Client: The target is a putative methyltransferase from Sandaracinus amylolyticus: MAKPRARDPEETPPFERVQALVKRIPRGRVATYGQLSRMIDGRLTPVGVGWAIRAASDAIPWQRVVGAKGRISTEREHPGLQREMLESEGVRFDDEGRVDLERHGWEPSVR

My starting antibody Fv, numbered sequentially along each chain, is: VH: QVKLVQSGAEVKKPGASVKVSCKASGYTFTSYNMAWVRQAPGQGLEWIGEIAPRYGVTNYAQKFQGRATMTADTSTSTVYMELSSLRSEDTAVYYCARVNFALGVFDVWGQGTTVTVSS VL: DIQMTQSPSSLSASVGDRVTITCQASQDFDTVFNWYQQKPGKAPKLLIYYTYKLHSGVPSRFSGSGSGTDYTFTISSLQPEDIATYYCQQVSFFSTTFGGGTKVEIK

Computed backbone of the complex, before any changes:
């Protein structure tokens, strides 16, 4: 098991890599924070991925990024906004408020 | 050497505000988040919130939303945390901590700032 | 915000005993899970990060495990210098929460 490598974020701008990946998520599809972390070879934890998305939320389809098992974040200032945006894209939720990742999960063709 | 130095102790009356500073040195300030954590006497650690200085984005615990304000001054490598509408329950030691968001850890802590709220 | 329930709040054990502390998160949101040690009058000190990884210089008698919402911290053989309060921490993209702490004492 490889040890996570601590890095100076300024020297390796993994935030921009995450933001570029999020822009590629198609309408009606979602990725998890963990999935995005793995796509950048673990250069950020899922938490760090979340901060990268927060840093550019006005410029990327942040609503298409969800938590483990399809859990969506609870926006404290805009309750329900992520769900409304995803439903407008045709994304379905179960009775527990989770996205079905088998149905809506993003399967990128290129790494 | 990575170092976080906080402003000195404060004594405040209920209803006032307090602004605590945390000056960073020994690393690239904009490459890490800064968190604020408090500890009331005899109590546990309580996360107040966090700021990403490079982007100016913040995130606050629900309990502190609307009362806590964090800012960063990149020219002085300093983070500020202001807590308004103080109550006696806000009496605590306030810590700043550097966050390595690549690892998700608080790896360097300031010395703490005691804030006392009493009538 | 995610609530953390840490158990027990205090414990007393003999030198050489195995000590176990647990934390339960109210929700699972791709969290990073860490453990800190704090001695009186001092800032907390990181012991374990990413559930099981030892921070540099931390003795191997400390270990962590868990997944989802349930996490465990273990001292395999308690030493006198391990008298402290221990805190679990979850870190998610929208919040950080500490457990209530476990004060560890020697009998």
């Amino acid at each position: 098991m490889a040890k996570p490598r601590a890095r100076d974020p300024e020297e390796t701008p993994p935030f921009e890599r995450v933001q570029a990946l999020v822009k590629r998520i198609p309408r009606g599809r979602v990725a998890t924070y963990g999935q995005l972390s793995r796509m950048i070879d673990g250069r950020l934890t899922p938490v760090g991925v979340g901060w990268a998305i927060r840093a550019a939320s006005d410029a990327i389809p942040w609503q298409r990024v969800v938590g483990a098992k399809g859990r969506i974040s609870t926006e404290r200032e805009h309750p329900g906004l992520q769900r409304e945006m995803l439903e407008s894209e045709g994304v379905r939720f179960d009775d527990e408020g989770r996205v079905d990742l088998e149905r809506h999960g993003w399967e990128p063709s290129v790494r | 050497q990575v170092k976080l130095v906080q402003s000195g102790a404060e004594v405040k009356k209920p209803g006032a505000s307090v602004k605590v500073s945390c000056k960073a040195s020994g690393y690239t300030f904009t490459s890490y988040n800064m968190a604020w954590v408090r500890q009331a006497p005899g109590q546990g650690l309580e996360w107040i919130g966090e700021i990403a200085p490079r982007y100016g984005v913040t995130n606050y615990a629900q309990k502190f939303q609307g009362r806590a304000t964090m800012t960063a001054d990149t020219s002085t490598s300093t983070v500020y945390m202001e807590l308004s509408s103080l109550r006696s329950e806000d009496t605590a030691v306030y810590y700043c901590a550097r966050v390595n968001f690549a690892l998700g850890v608080f790896d360097v802590w300031g010395q703490g700032t005691t804030v006392t709220v009493s009538s | 915000d995610i609530q953390m329930t840490q158990s027990p709040s205090s414990l007393s054990a003999s030198v050489g005993d195995r000590v176990t502390i647990t934390c339960q998160a109210s929700q699972d949101f791709d969290t990073v899970f860490n453990w800190y040690q704090q001695k009186p009058g001092k800032a907390p000190k990181l012991l374990i990060y990413y559930t099981y990884k030892l921070h540099s210089g931390v003795p191997s008698r400390f270990s962590g495990s868990g997944s989802g919402t349930d996490y465990t911290f273990t001292i395999s053989s308690l030493q006198p210098e391990d008298i402290a309060t221990y805190y679990c921490q979850q870190v998610s993209f929208f919040s950080t929460t500490f457990g209530g702490g476990t004060k560890v004492e020697i009998k």

Consultant: All structures and binding outcomes here are computational predictions, not measurements.

Client: I need a binder at least as good as the starting design. Does heavy-chain E50K/N59D clear that bar?

Consultant: No, it is predicted to fall far short. In CDR-H2, Glu50 and Asn59 originally touch target Trp51, and Asn59 also meets target Arg54 and hydrogen-bonds to Arg76. The mutant has no reliable pose. Putting lysine near an arginine-rich surface may hurt, but neither swap is isolated.

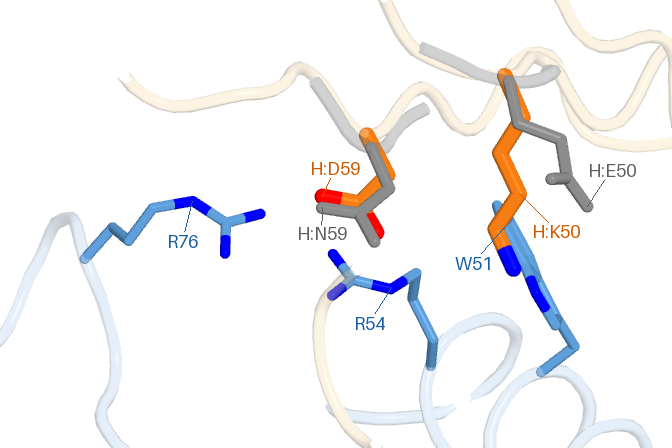
Heavy-chain E50K/N59D overlaid on the earlier pose near target Trp51, Arg54 and Arg76, with old side chains gray, new ones orange and target residues blue. The close-ups each come from a single predicted structure, whose polar contacts are dashed; the discussion ignores those that don't recur across predictions.

Client: Does heavy-chain Y55I strengthen or weaken the complex?

Consultant: Neither, by prediction. In CDR-H2, Tyr55 lies against target Phe15 and Ala55, while isoleucine reaches only Ala55. Heavy-chain Asn59 loses its contacts, but heavy-chain Phe101 gains a backbone hydrogen bond to target Gly48, perhaps compensating. The starting design remains the incumbent.

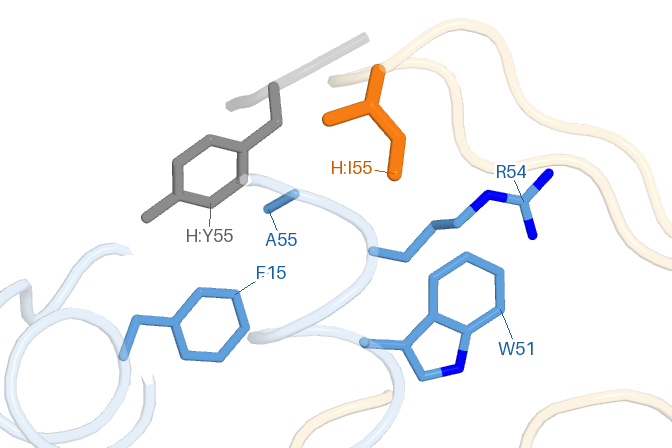
Heavy-chain Y55I with target Phe15, Trp51 and Ala55.

Client: Is heavy-chain S31A with light-chain F29T worth synthesizing for tighter binding?

Consultant: Probably not; predicted binding looks unchanged. Ser31 in CDR-H1 only grazes target Pro9 and Glu10, and alanine makes no lasting contact. In CDR-L1, threonine gives up most of Phe29's packing against target Arg71, suggesting that the ring is dispensable.

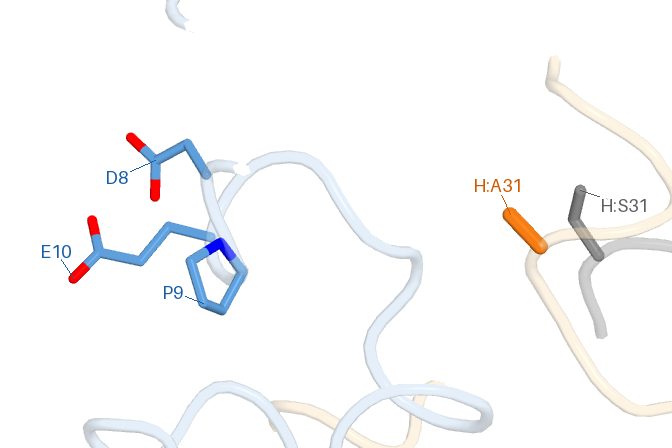
Heavy-chain S31A with target Asp8, Pro9 and Glu10.

Client: With heavy-chain Y32R and light-chain F29W, would the complex be more or less stable?

Consultant: Much less stable, the predictions say, with no dependable pose. Tyr32 in CDR-H1 has no persistent contact to lose, while Phe29 rests on target Arg71. The added charge or the larger ring could be responsible.

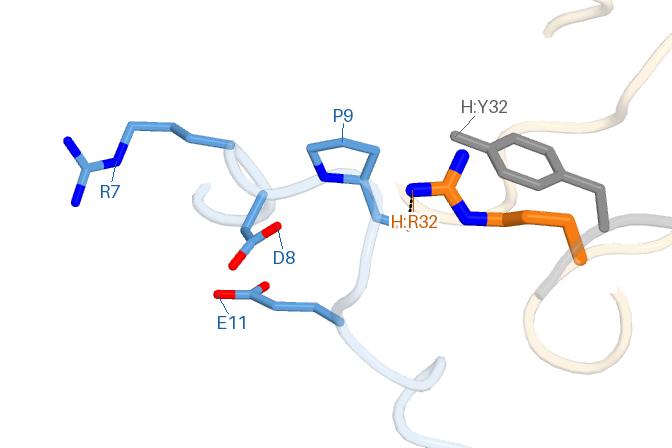
Heavy-chain Y32R with target Arg7, Asp8, Pro9 and Glu11.

Client: Following heavy-chain R54K, how does the binder compare with the incumbent?

Consultant: It is expected to bind comparably. Neither side chain holds a steady target contact from this CDR-H2 position, and lysine preserves the positive charge.

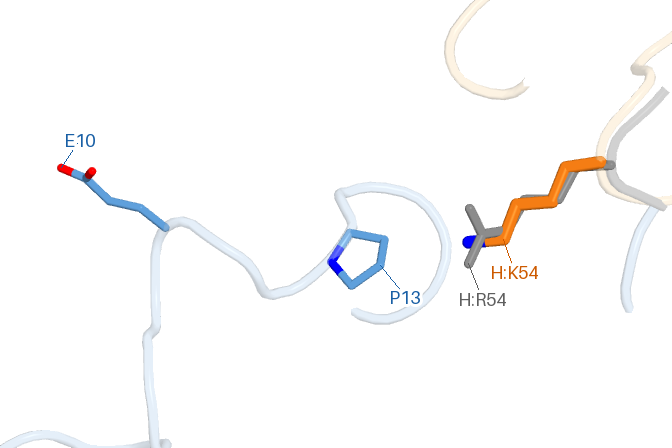
Heavy-chain R54K with target Glu10 and Pro13.

Client: Is heavy-chain L103P better, worse or the same?

Consultant: Far worse in the modelling. Leu103 in CDR-H3 touches target Ala6, and the proline mutant cannot be placed confidently. Proline restricts the backbone and removes an amide hydrogen, so it may distort the loop where binder residues 101 and 102 hydrogen-bond to target Thr45.

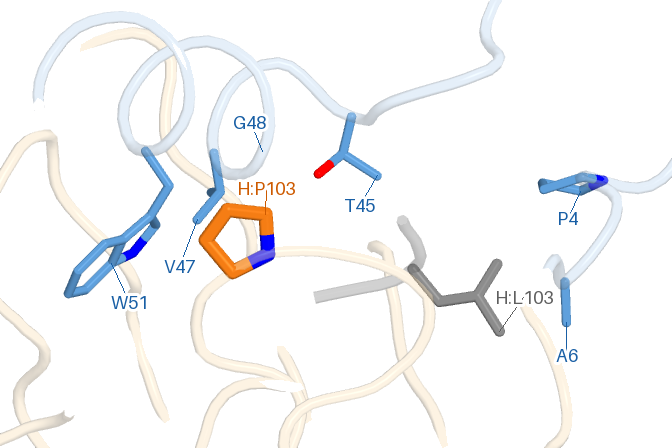
Heavy-chain L103P overlaid on the earlier pose near target Ala6, Thr45 and Val47.

Client: Does heavy-chain R54E at least match the incumbent?

Consultant: No, it is predicted to fall short. Glutamate makes no steady contact either, but heavy-chain Asn59 and light-chain Phe94 lose their hydrogen bonds to target Arg76. Since lysine is tolerated, I suspect charge: glutamate may be repelled by nearby target Glu10.

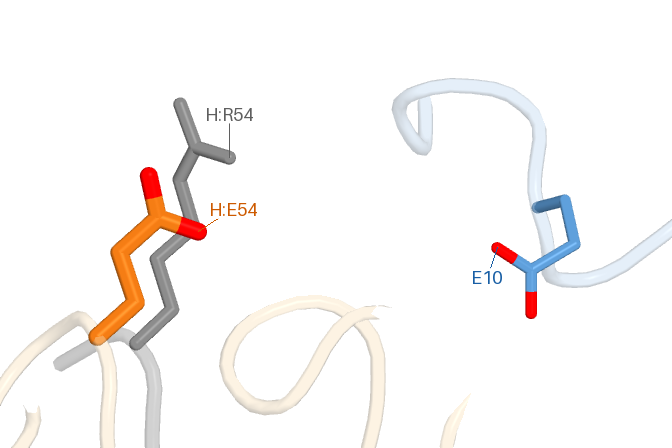
Heavy-chain R54E with target Glu10.

Client: Does heavy-chain E50I/L103S strengthen or weaken the complex?

Consultant: It greatly weakens the predicted complex, leaving no trustworthy pose. The swaps replace the glutamate against target Trp51 and the leucine against target Ala6. Both positions also figure in earlier steep losses, so either could be the cause.

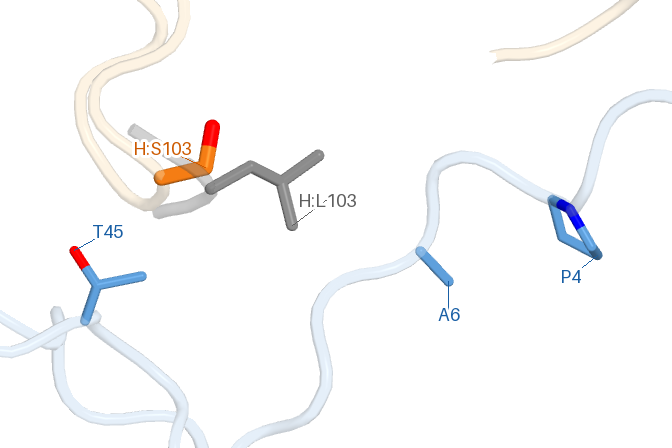
Heavy-chain L103S with target Pro4, Ala6 and Thr45.

Client: Is light-chain F93I worth making?

Consultant: Yes, likely worth it, as predicted binding improves. Phe93 in CDR-L3 contacts target Tyr33 and Ser73. Isoleucine keeps Tyr33, trades Ser73 for Val47 and adds a hydrogen bond from its backbone to target Arg54. A compact, branched hydrophobe may let the loop settle closer. This becomes the incumbent.

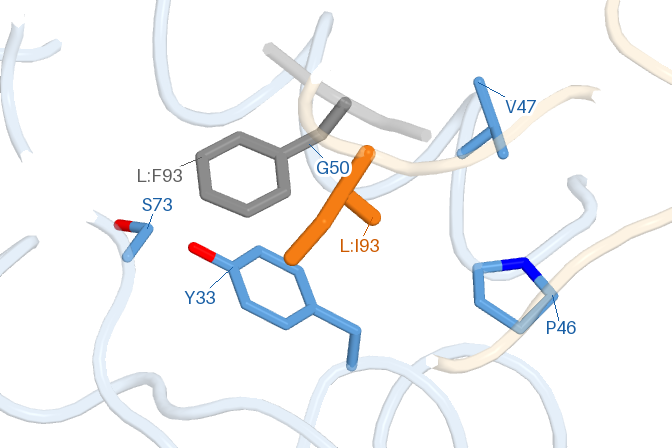
Light-chain F93I with target Tyr33, Val47 and Ser73.

Client: If heavy-chain G104A went in, would the complex be more or less stable?

Consultant: About equally stable, as computed. Gly104 in CDR-H3 brushes target Thr45, whereas alanine's methyl group reaches Val47. Light-chain Asp30 loses packing with target Pro46 and Ala68, possibly cancelling the gain. The swap is not kept.

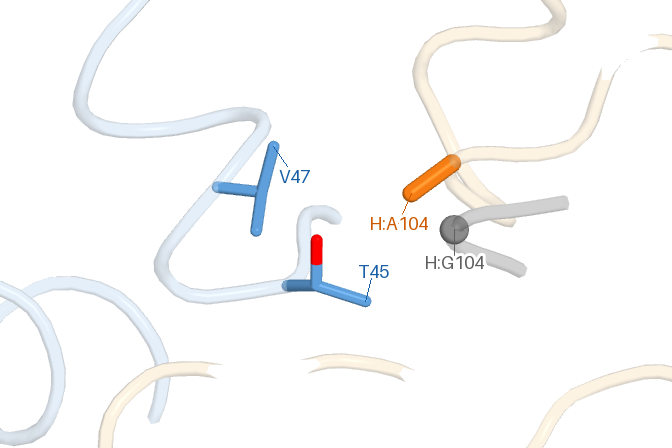
Heavy-chain G104A with target Thr45 and Val47.

Client: How does heavy-chain Y55H compare with the incumbent?

Consultant: It is predicted to bind worse. Histidine still touches target Phe15 and Ala55, though several contacts elsewhere disappear. Given that isoleucine is tolerated, this nonpolar patch may prefer a more hydrophobic partner than histidine.

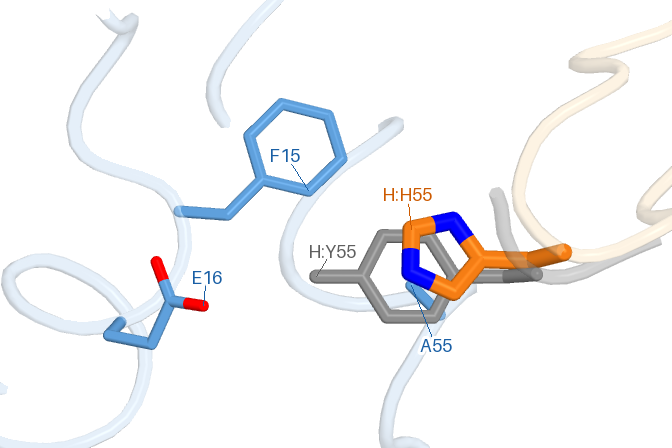
Heavy-chain Y55H with target Phe15, Glu16 and Ala55.

Client: Is heavy-chain D107N with light-chain S92L better, worse or the same?

Consultant: Worse, by prediction. Position 107 in CDR-H3 has no stable target contact before or after, and position 92 in CDR-L3 only skims target Val47 as serine or leucine. Contacts elsewhere come and go without clearly explaining the decline.

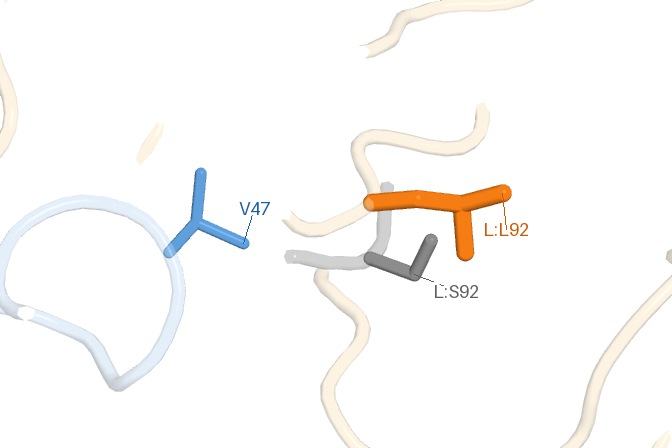
Light-chain S92L with target Val47.

Client: Does heavy-chain T58E with light-chain V91M clear the incumbent's bar?

Consultant: Yes, it is expected to match it, though without replacing it. In CDR-H2, glutamate stays at the fringe of target Trp51 and Arg54, like threonine. In CDR-L3, methionine preserves valine's hydrophobic contact with target Val47. Heavy-chain Glu50 gains a hydrogen bond to Trp51, without evident benefit.

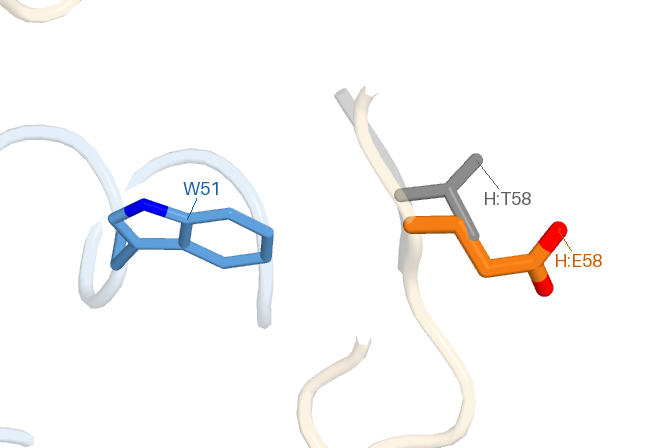
Heavy-chain T58E with target Trp51.

Client: Does heavy-chain F101L with light-chain F94Y strengthen or weaken the complex?

Consultant: It strengthens it in the predictions. In CDR-H3, Phe101 contacts target Phe15 and Leu44. Leucine keeps Phe15, exchanges Leu44 for Gly48 and Trp51, and adds a second backbone hydrogen bond with Thr45, perhaps because it fits closer to the helix.

In CDR-L3, Tyr94 still rests on target Ser73 and now hydrogen-bonds to its backbone, replacing Phe94's backbone bond to Arg76. Either swap could supply the gain, and both enter the incumbent.

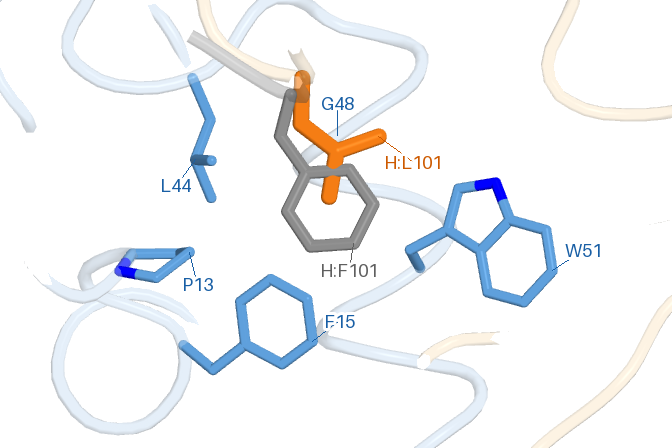
Heavy-chain F101L with target Phe15, Leu44, Gly48 and Trp51.

Client: Is heavy-chain N100L with light-chain I93W worth synthesizing?

Consultant: No, it probably binds far worse. Leucine loses Asn100's faint CDR-H3 contact with target Pro9. Tryptophan extends beyond isoleucine's partner, target Tyr33, to Gly67 and Ser73, yet heavy-chain Leu101 loses a backbone hydrogen bond with Thr45. The bulky ring may shift the binder, although N100L could also be responsible.

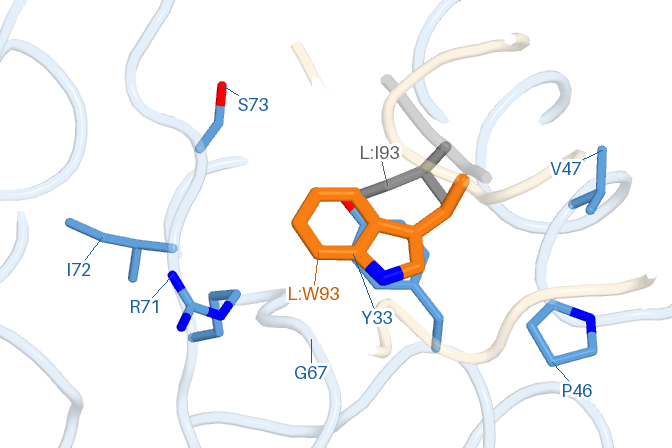
Light-chain I93W with target Tyr33, Gly67 and Ser73.

Client: With heavy-chain N100S, would the complex be more or less stable?

Consultant: About equally stable in the model. Serine also gives up the glancing contact with target Pro9, so that contact seems expendable. Elsewhere, light-chain Asp28 trades a backbone hydrogen bond to target Arg71 for a salt bridge. The incumbent stays.

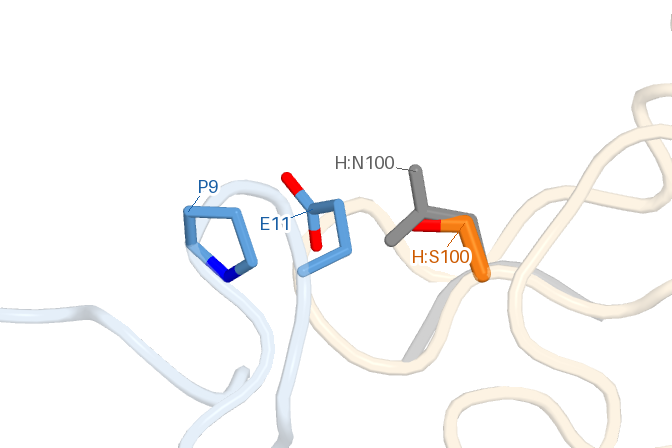
Heavy-chain N100S with target Pro9 and Glu11.

Client: Following light-chain Y94W, how does the binder compare?

Consultant: It is predicted to bind comparably, so tyrosine stays. Tryptophan also lies against target Ser73 and hydrogen-bonds to that residue. Either aromatic with a hydrogen-bond donor appears to serve.

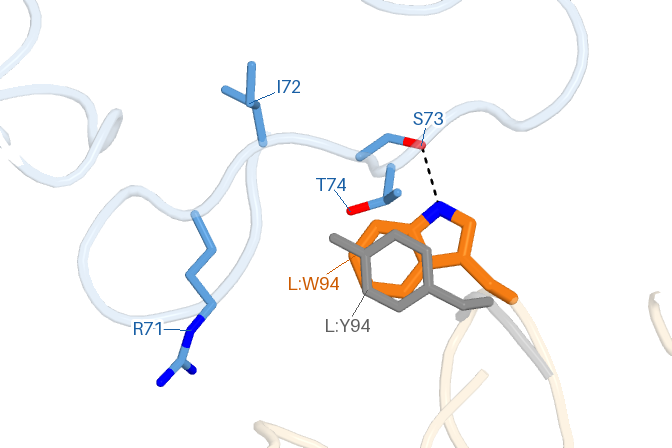
Light-chain Y94W with target Arg71, Ser73 and Thr74.

Client: Is heavy-chain G104A with light-chain F29D better, worse or the same?

Consultant: Better, as computed, and both swaps are kept. Alanine again reaches target Val47, where glycine only brushes Thr45. Aspartate replaces Phe29's packing on target Arg71 with a salt bridge and also touches Ala68. G104A alone makes little difference in an earlier incumbent, which points toward the charge pairing, but F29D is never tested alone.

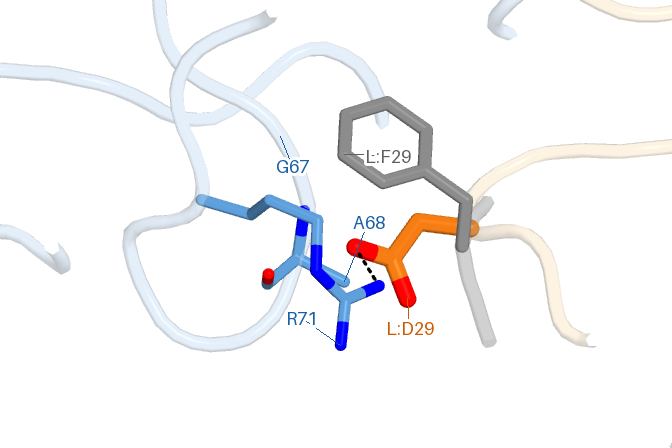
Light-chain F29D with target Gly67, Ala68 and Arg71.

Client: Which design is best overall?

Consultant: This last mutant, predicted to bind far better than the start, with a confidently modelled interface. It carries heavy-chain F101L/G104A and light-chain F29D/F93I/F94Y: VH: QVKLVQSGAEVKKPGASVKVSCKASGYTFTSYNMAWVRQAPGQGLEWIGEIAPRYGVTNYAQKFQGRATMTADTSTSTVYMELSSLRSEDTAVYYCARVNLALAVFDVWGQGTTVTVSS VL: DIQMTQSPSSLSASVGDRVTITCQASQDDDTVFNWYQQKPGKAPKLLIYYTYKLHSGVPSRFSGSGSGTDYTFTISSLQPEDIATYYCQQVSIYSTTFGGGTKVEIK

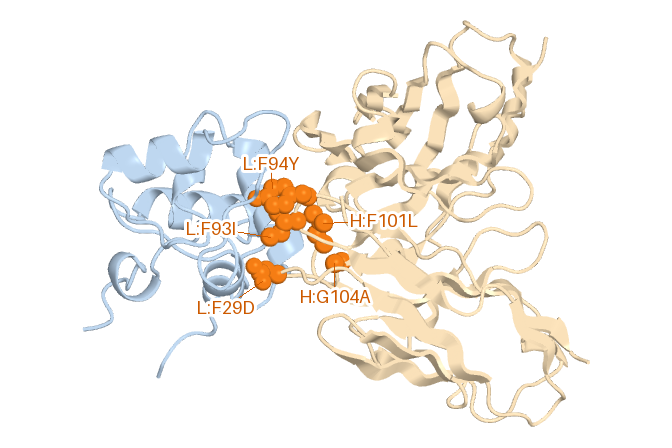
The final complex, with the target pale blue, the binder pale orange and side chains differing from the start as orange spheres.

Client: What does this target want from a binder?

Consultant: The predictions favor modest-sized hydrophobic side chains around the target's Thr45 to Ala55 stretch. Heavy-chain Leu101 meets Phe15, Gly48 and Trp51 while its backbone bonds to Thr45. Heavy-chain Ala104 and light-chain Val91 cover Val47, and light-chain Ile93 meets Tyr33. Heavy-chain Glu50, Ala52, Val57 and Asn59 surround Trp51, and heavy-chain 55 suits tyrosine or isoleucine.

Around that core, they favor complementary polar groups: light-chain Asp29 against target Arg71, tyrosine or tryptophan at light-chain 94 beside Ser73, and a positive charge at heavy-chain 54, where arginine pairs with target Glu16 in the final model.

They disfavor glutamate at heavy-chain 54, histidine at 55 and proline at 103. Replacing heavy-chain Glu50 or putting tryptophan at light-chain 29 or 93 also looks risky, though that evidence comes only from paired swaps.